The target was ADP-ribosylation factor from Bilateria, a small GTPase involved in membrane traffic. Its site combined an extended loop, neighbouring strands and a helical patch, and the binder was a helical miniprotein of 67 residues.

Target sequence: MGLIVSRILALVQSKKPCRILMVGLDAAGKTTILYQLKLGQVVSTIPTLGFNVETVEYKNISFTVWDVGGQERLRPLWRHYYSNTSALIYVVDSNDPERLVEAREELHLVLENDEIQNCPLLVIANKTDLPMAVSVEELTDKMGLRHLNRPWCVQPTCAIKSQGLYEGLDWLAAKLC

Starting binder: DSMRVAEKYFTPEQLEELRRAARRKDDILRRLDEAEGDEELEERLEEQLEEAFVRVMDLTMAGLYGQ

Computed backbone of the complex, before any changes:
């Protein structure tokens, strides 16, 4: 407990902007996790823009969800905004194994971008409390994580109860210090 | 969430500029759908889309992070 607070405080004390990008398929629980951080008010963009950016800021740290809302022509263009990203969180619905291939494909397309080659990757295995949720080991295999050349961690969570979330953030903060 | 959250991060001038850029982006998307099968036009429109998207995102990020 004290070590977790110390690592987050070290990031704040550094005064360096720390931008954490959160991605994942629709309905994986990204917005719920953003609210569960309890770091501040979640800010959404204007719906009339045709896509959504949700963010919460705590001092010099920001967590941002980008959602193109079904405009698949726009998804590759997000590459322009990976600059200055400090870490990546990928949210996966553990209880939806039928979409794991799609999630793997999306994740690895994001990881191909040079701007985030050195970013640590926290995979949040969400909805682990549900009956069809795959194990962390199976999810690690199916998402193709074992061959990555970056720090990565799979953290099981229940976003509704925020179980496991701060443990994942502690790991991520340790990699950014 | 309400439009009032956007007012905390954007001036009225910034919001109008953002809306104008978003409309241009959407017009290009519509034209791309209409140009299906015309590779030369699609390529030009895709370049224009990238420029329009960058403008929308630069304005968005300036409001959210640069103010």
């Amino acid at each position: 407990m004290g070590l977790i607070v110390s690592r987050i405080l070290a990031l704040v004390q550094s005064k360096k902007p720390c931008r954490i990008l959160m991605v994942g398929l629709d309905a994986a629980g990204k917005t719920t996790i953003l609210y569960q951080l309890k770091l501040g008010q979640v800010v959404s963009t204007i719906p009339t823009l045709g896509f959504n950016v949700e963010t919460v800021e705590y001092k010099n740290i920001s967590f941002t969800v980008w959602d193109v809302g079904g405009q698949e022509r726009l998804r590759p263009l997000w590459r322009h905004y990976y600059s200055n990203t400090s870490a990546l969180i990928y949210v996966v619905d553990s209880n939806d194994p039928e979409r794991l291939v799609e999630a793997r494909e999306e994740l690895h397309l994001v990881l191909e971008n040079d701007e985030i080659q050195n970013c640590p990757l926290l995979v949040i295995a969400n909805k682990t409390d549900l009956p069809m949720a795959v194990s962390v080991e199976e999810l690690t295999d199916k998402m193709g994580l074992r061959h990555l050349n970056r720090p990565w961690c799979v953290q099981p969570t229940c976003a509704i109860k925020s179980q496991g979330l701060y443990e994942g953030l502690d790991w991520l903060a340790a990699k950014l210090c | 969430d309400s439009m009032r959250v956007a007012e905390k991060y954007f001036t009225p001038e910034q919001l109008e500029e953002l809306r104008r850029a978003a409309r241009r982006k959407d017009d290009i998307l519509r034209r791309l759908d209409e140009a299906e099968g015309d590779e030369e036009l699609e390529e030009r429109l895709e370049e224009q889309l990238e420029e329009a998207f960058v403008r929308v995102m630069d304005l968005t990020m300036a409001g959210l992070y640069g103010q």

All structures and changes in binding described here were computed predictions, and none was measured.

At the outset, the binder's first helix lay against target Val43 and Ile46, and its second ran past target Leu49 towards Arg73. The third covered target Phe51, Leu74, Leu77, Trp78 and Tyr81, and the tail reached the strands.

The first step, Y9H+F53R+D58K, was predicted to be detrimental. Binder Tyr9 had rested on target Val43, Phe53 had sat among target Leu74, Leu77, Trp78 and Tyr81, and Asp58 had hydrogen-bonded to that tyrosine. The variant had no reliable pose. Arginine in a hydrophobic patch was a plausible cause, although the edits could not be separated.

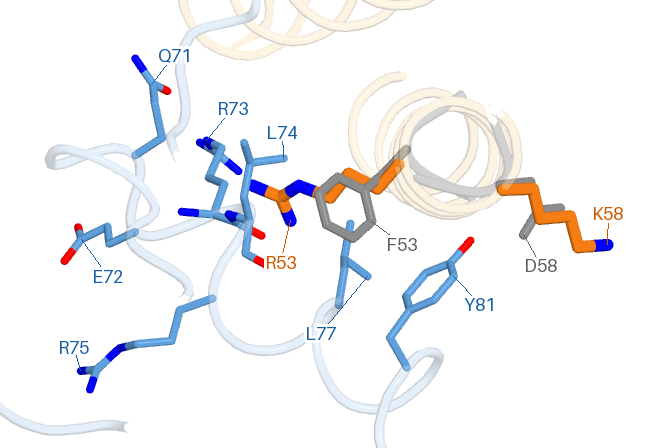
F53R and D58K laid onto the earlier pose near target Leu74, Leu77 and Tyr81, with old side chains gray, new ones orange and target residues blue. These views use one predicted model apiece and draw its polar contacts as dashes; a bond that most other predictions lack is treated as absent in the text.

When K25M+D26N+L64I was introduced, predicted binding improved. Binder Met25 gave up the lysine's hydrogen bond to the target Leu49 backbone but still lay against Phe51 and Leu74, nonpolar neighbours that may suit an uncharged chain. Binder Asn26 bonded to the target Thr48 backbone, where aspartate had made no lasting contact, and Ile64 added target Thr55 to its Val43 contact. Together these edits entered the working design.

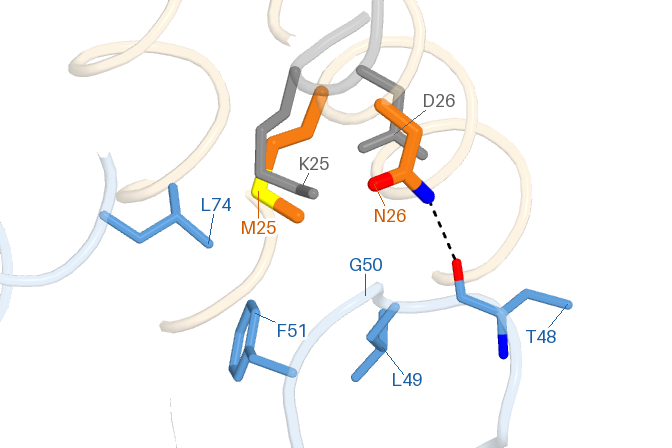
K25M and D26N beside target Thr48, Leu49, Phe51 and Leu74.

For modelled binding, L18N+L29S was detrimental. Binder Leu18 had touched target Ile46, and Leu29 had lain against target Gln71, Arg73 and Leu74. Smaller polar residues probably removed useful nonpolar surface, and no dependable pose remained.

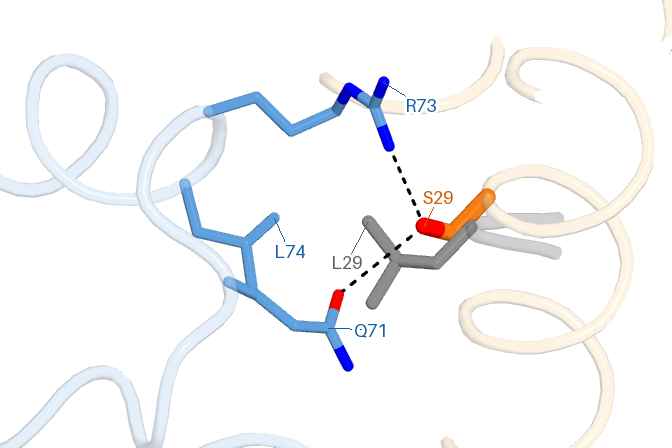
L29S near target Gln71, Arg73 and Leu74.

The expected effect of M61E+Y65I on affinity was beneficial. Binder position 61 exchanged packing on target Trp66 for a salt bridge with target Arg19. Binder Ile65 retained contact with target Glu57 but lost the tyrosine's contact with Ser62 and hydrogen bond to Thr64. The new charge pair may have outweighed those losses, and both edits were carried forward.

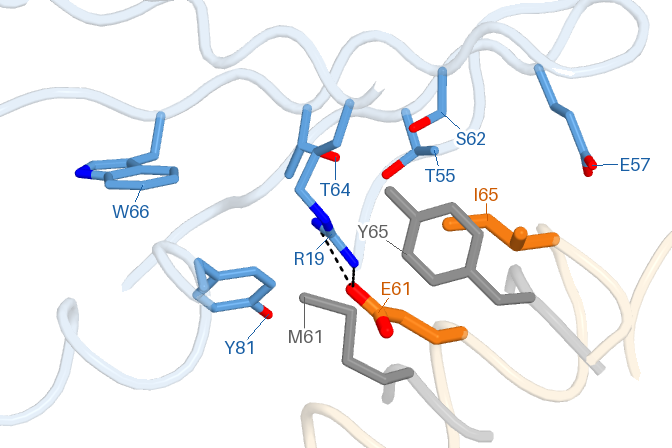
Y65I and M61E among target Arg19, Glu57, Thr64 and Trp66.

With S2Y, predicted binding improved greatly. Binder Ser2 had only grazed target Ser44, whereas the tyrosine lay against Ile46 and Pro47, whose nonpolar surfaces suit an aromatic ring. Elsewhere, binder Tyr9 reached target Gln41 and the backbone of binder Gly66 bonded to target Glu57. This variant became the working design.

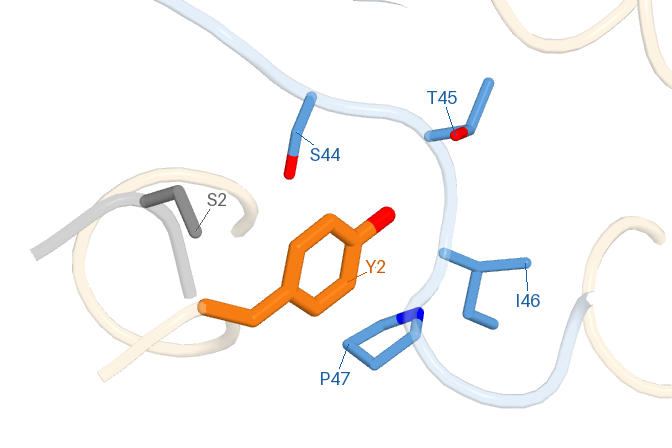
S2Y beside target Ile46 and Pro47, with the old binder laid onto the new pose.

Y2S+I65Y proved strongly detrimental to computed binding. Binder Ser2 lost the packing on target Ile46 and Pro47. Binder Tyr65 left target Thr55 for Glu57 and Ser62, hydrogen-bonding to the latter, while the bond from binder Gly66 disappeared. Given the preceding step, losing the ring at position 2 could explain much of the decline.

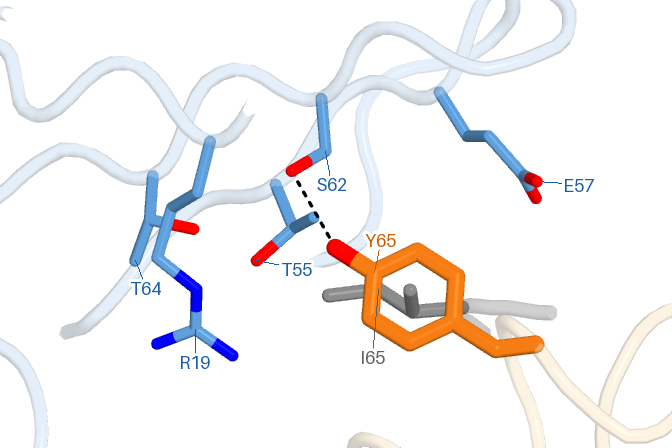
I65Y near target Thr55, Glu57 and Ser62.

No appreciable effect on affinity was expected from Y2W+R19M. Binder Trp2 preserved the contacts with target Ile46 and Pro47, adding Thr45 and a hydrogen bond to the Ser44 backbone. Binder Met19 touched target Ile46 as the arginine had. Either aromatic ring seemed able to cover this loop, and the working design stayed unchanged.

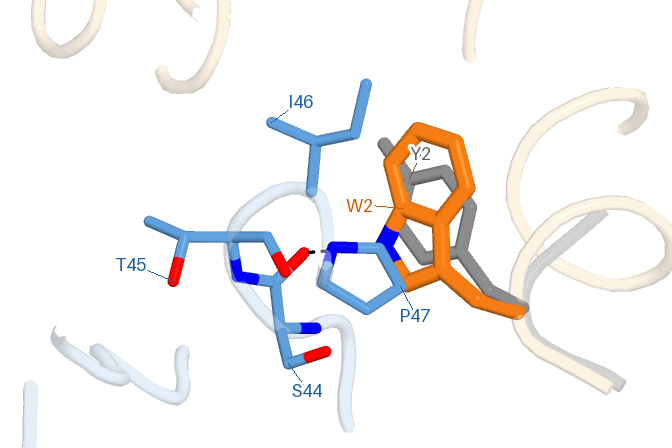
Y2W along the target loop from Ser44 to Pro47.

Once A22R+L49K+Q67H was introduced, predicted binding declined sharply. Binder Ala22 had packed against target Leu49, and binder Leu49 against target Leu77, while Gln67 had scarcely reached target Glu57. Two nonpolar contacts thus received long, charged side chains, which may explain why no reliable pose emerged.

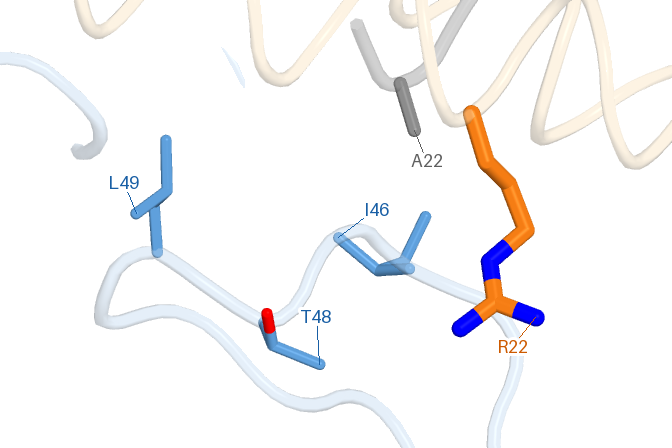
A22R near target Ile46, Thr48 and Leu49.

As far as modelled binding went, K8N was highly detrimental. Both residues merely brushed target Gln41, so the local contacts did not explain the result. Further away, binder Tyr2, Arg19 and Ala22 lost contact with target Pro47, Ile46 and Leu49, respectively. Asparagine favors helices less than lysine does and may have unsettled the first helix.

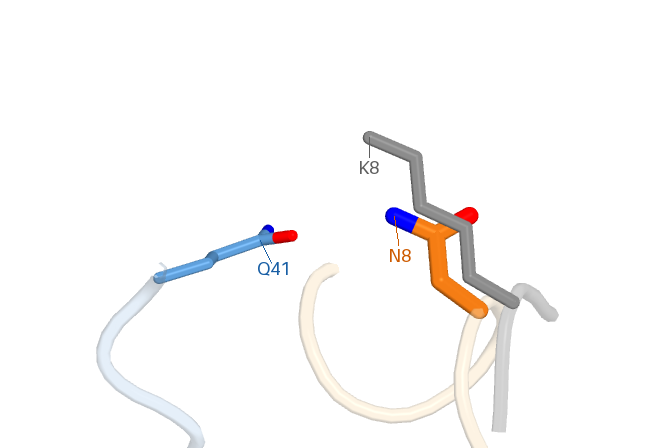
K8N beside target Gln41.

The predicted effect of F53L was a large loss of affinity. Binder Phe53 had been surrounded by target Phe51, Leu77, Trp78, His80 and Tyr81, and with leucine the complex could not be placed with confidence. Hydrophobicity alone was apparently insufficient in this largely aromatic pocket.

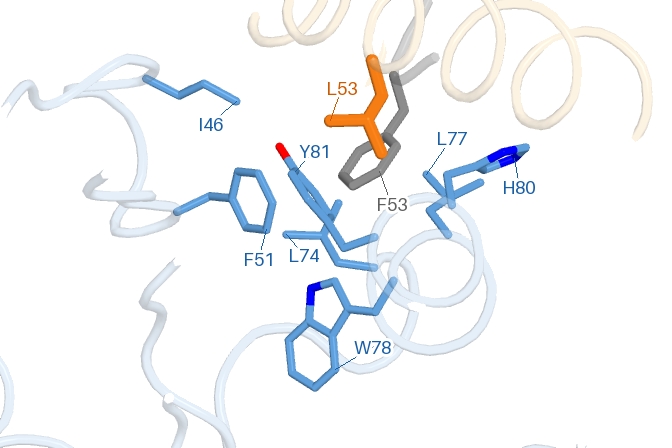
F53L among target Phe51, Leu77, Trp78, His80 and Tyr81.

On introducing N26W+F53D, computed binding fell steeply. Tryptophan replaced the binder amide that had bonded to the target Thr48 backbone, and aspartate brought a charge to the aromatic pocket. The pose became uncertain, a result for which losing Phe53 was probably enough.

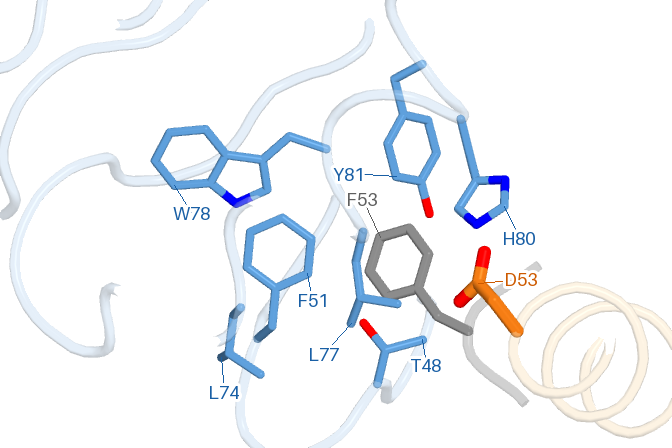
F53D near target Phe51, Trp78 and Tyr81.

F53W was also predicted to be very detrimental. Binder position 53 remained aromatic, yet no trustworthy pose replaced the phenylalanine's contacts. Since both smaller leucine and larger tryptophan fared badly, the pocket seemed to select for size and shape.

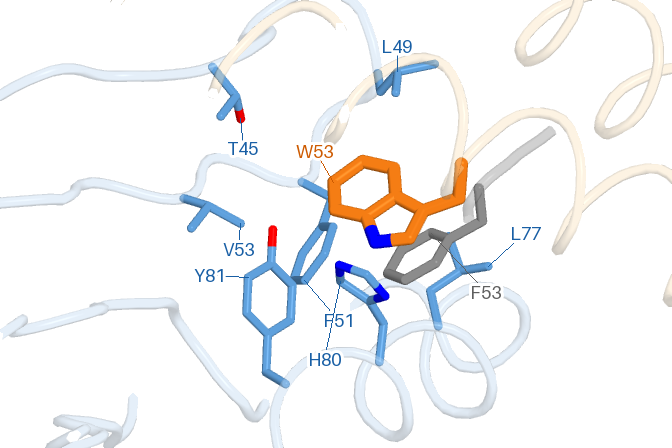
F53W near target Phe51, Leu77, His80 and Tyr81.

The expected effect of L49Q on affinity was strongly negative. Binder Leu49, one helical turn from Phe53, had met target Leu77, and glutamine left the binder without a settled pose. A polar amide was presumably a poor substitute in this leucine pairing.

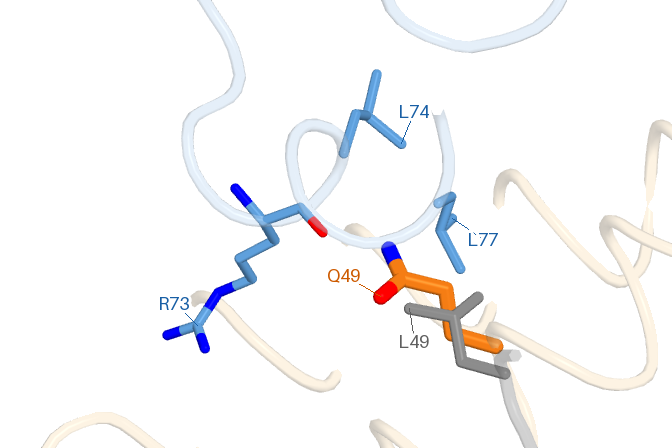
L49Q near target Arg73, Leu74 and Leu77.

When E42Y+I65V was introduced, predicted binding dropped substantially. Binder position 42 remained at the fringe of target Arg73, while the shorter Val65 lost target Thr55 and only skimmed Glu57. Binder Glu46 also lost its salt bridge to target Arg73, and binder Met25 and Phe53 parted from target Phe51 and Trp78, respectively. Neither edit could be singled out for this wider loosening.

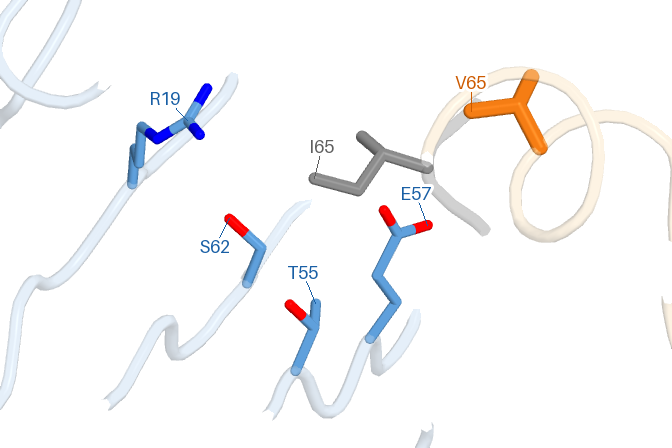
I65V near target Thr55 and Glu57.

For computed binding, L49F+E61M was severely detrimental, and no reliable pose was found. A bulkier ring replaced the binder leucine facing target Leu77, and methionine removed the charge paired with target Arg19. Earlier working designs had accommodated Met61, which suggested, without establishing, a poor fit for Phe49.

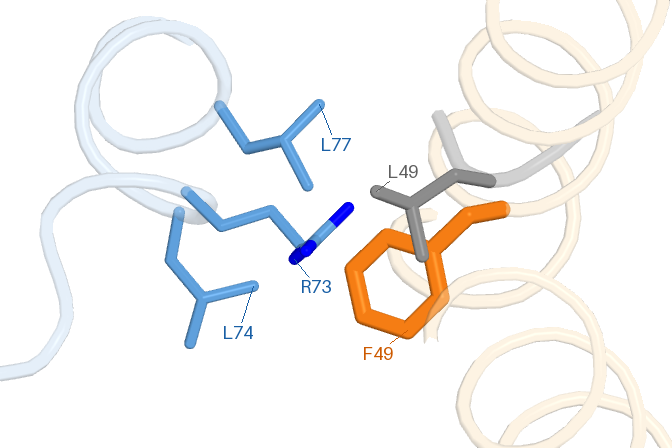
L49F near target Arg73, Leu74 and Leu77.

The modelled effect of Y2G+N26D+V54I on affinity was a large decrease. Binder Gly2 only grazed target Ser44, leaving the ring's contacts with Ile46 and Pro47 unreplaced. Binder Asp26 touched target Thr48 but bonded instead to the Leu49 backbone, and Ile54 met target His80 as valine had. The binder's tail also lost its contacts with target Thr55 and Glu57. The missing ring was again a likely contributor.

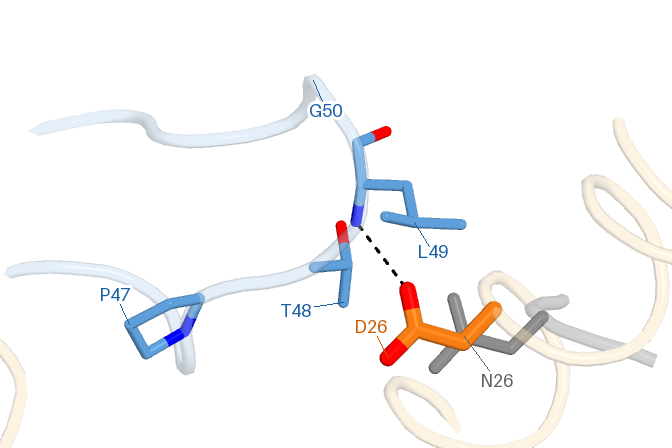
N26D beside target Thr48, Leu49 and Gly50.

With E42Q+E50W+F53L, predicted binding declined markedly and the pose was unresolved. Binder Glu42 had been peripheral, but Glu50 had formed a salt bridge with target Arg79 and a hydrogen bond with His80. Because F53L had been so damaging alone, the cost of the other edits could not be judged.

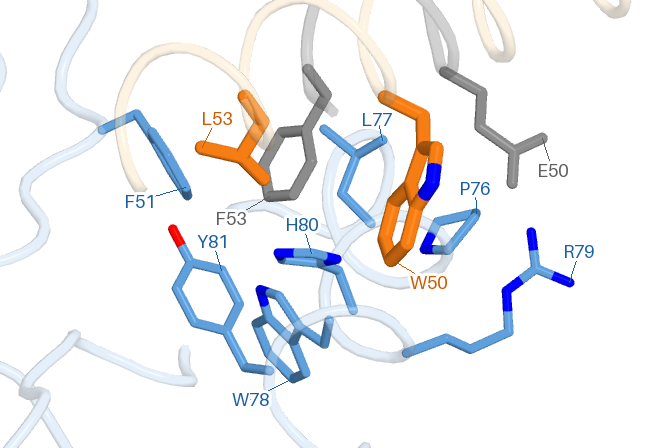
E50W and F53L near target Leu77, Trp78, Arg79, His80 and Tyr81.

The best design overall therefore carried S2Y+K25M+D26N+M61E+L64I+Y65I. Its interface was modelled with confidence, and it was predicted to bind far better than the starting binder.

Final binder: DYMRVAEKYFTPEQLEELRRAARRMNDILRRLDEAEGDEELEERLEEQLEEAFVRVMDLTEAGIIGQ

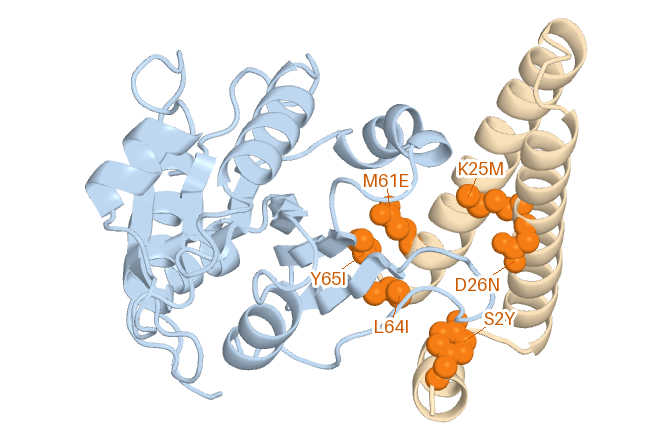
The final complex, with the target pale blue, the binder pale orange and side chains that differ from the start as orange spheres.

The predictions favored phenylalanine at binder position 53, in the pocket of target Phe51, Leu77, Trp78, His80 and Tyr81, supported by leucine at 49 against target Leu77. They also favored an aromatic ring at position 2 over target Ile46 and Pro47, and lysine over asparagine at 8. On the evidence of combined edits, they preferred methionine at 25 against target Phe51, asparagine at 26 for the target Thr48 backbone, glutamate at 61 for target Arg19, and isoleucines at 64 and 65 over target Thr55. Binder Asp33 and Glu46 paired with target Arg73, and Glu50 with target Arg79, although none was tested alone. The changes to avoid, according to the predictions, were resizing Phe53, shrinking the residue at position 2, and placing polar or charged side chains at the binder's nonpolar contacts, especially positions 49 and 53.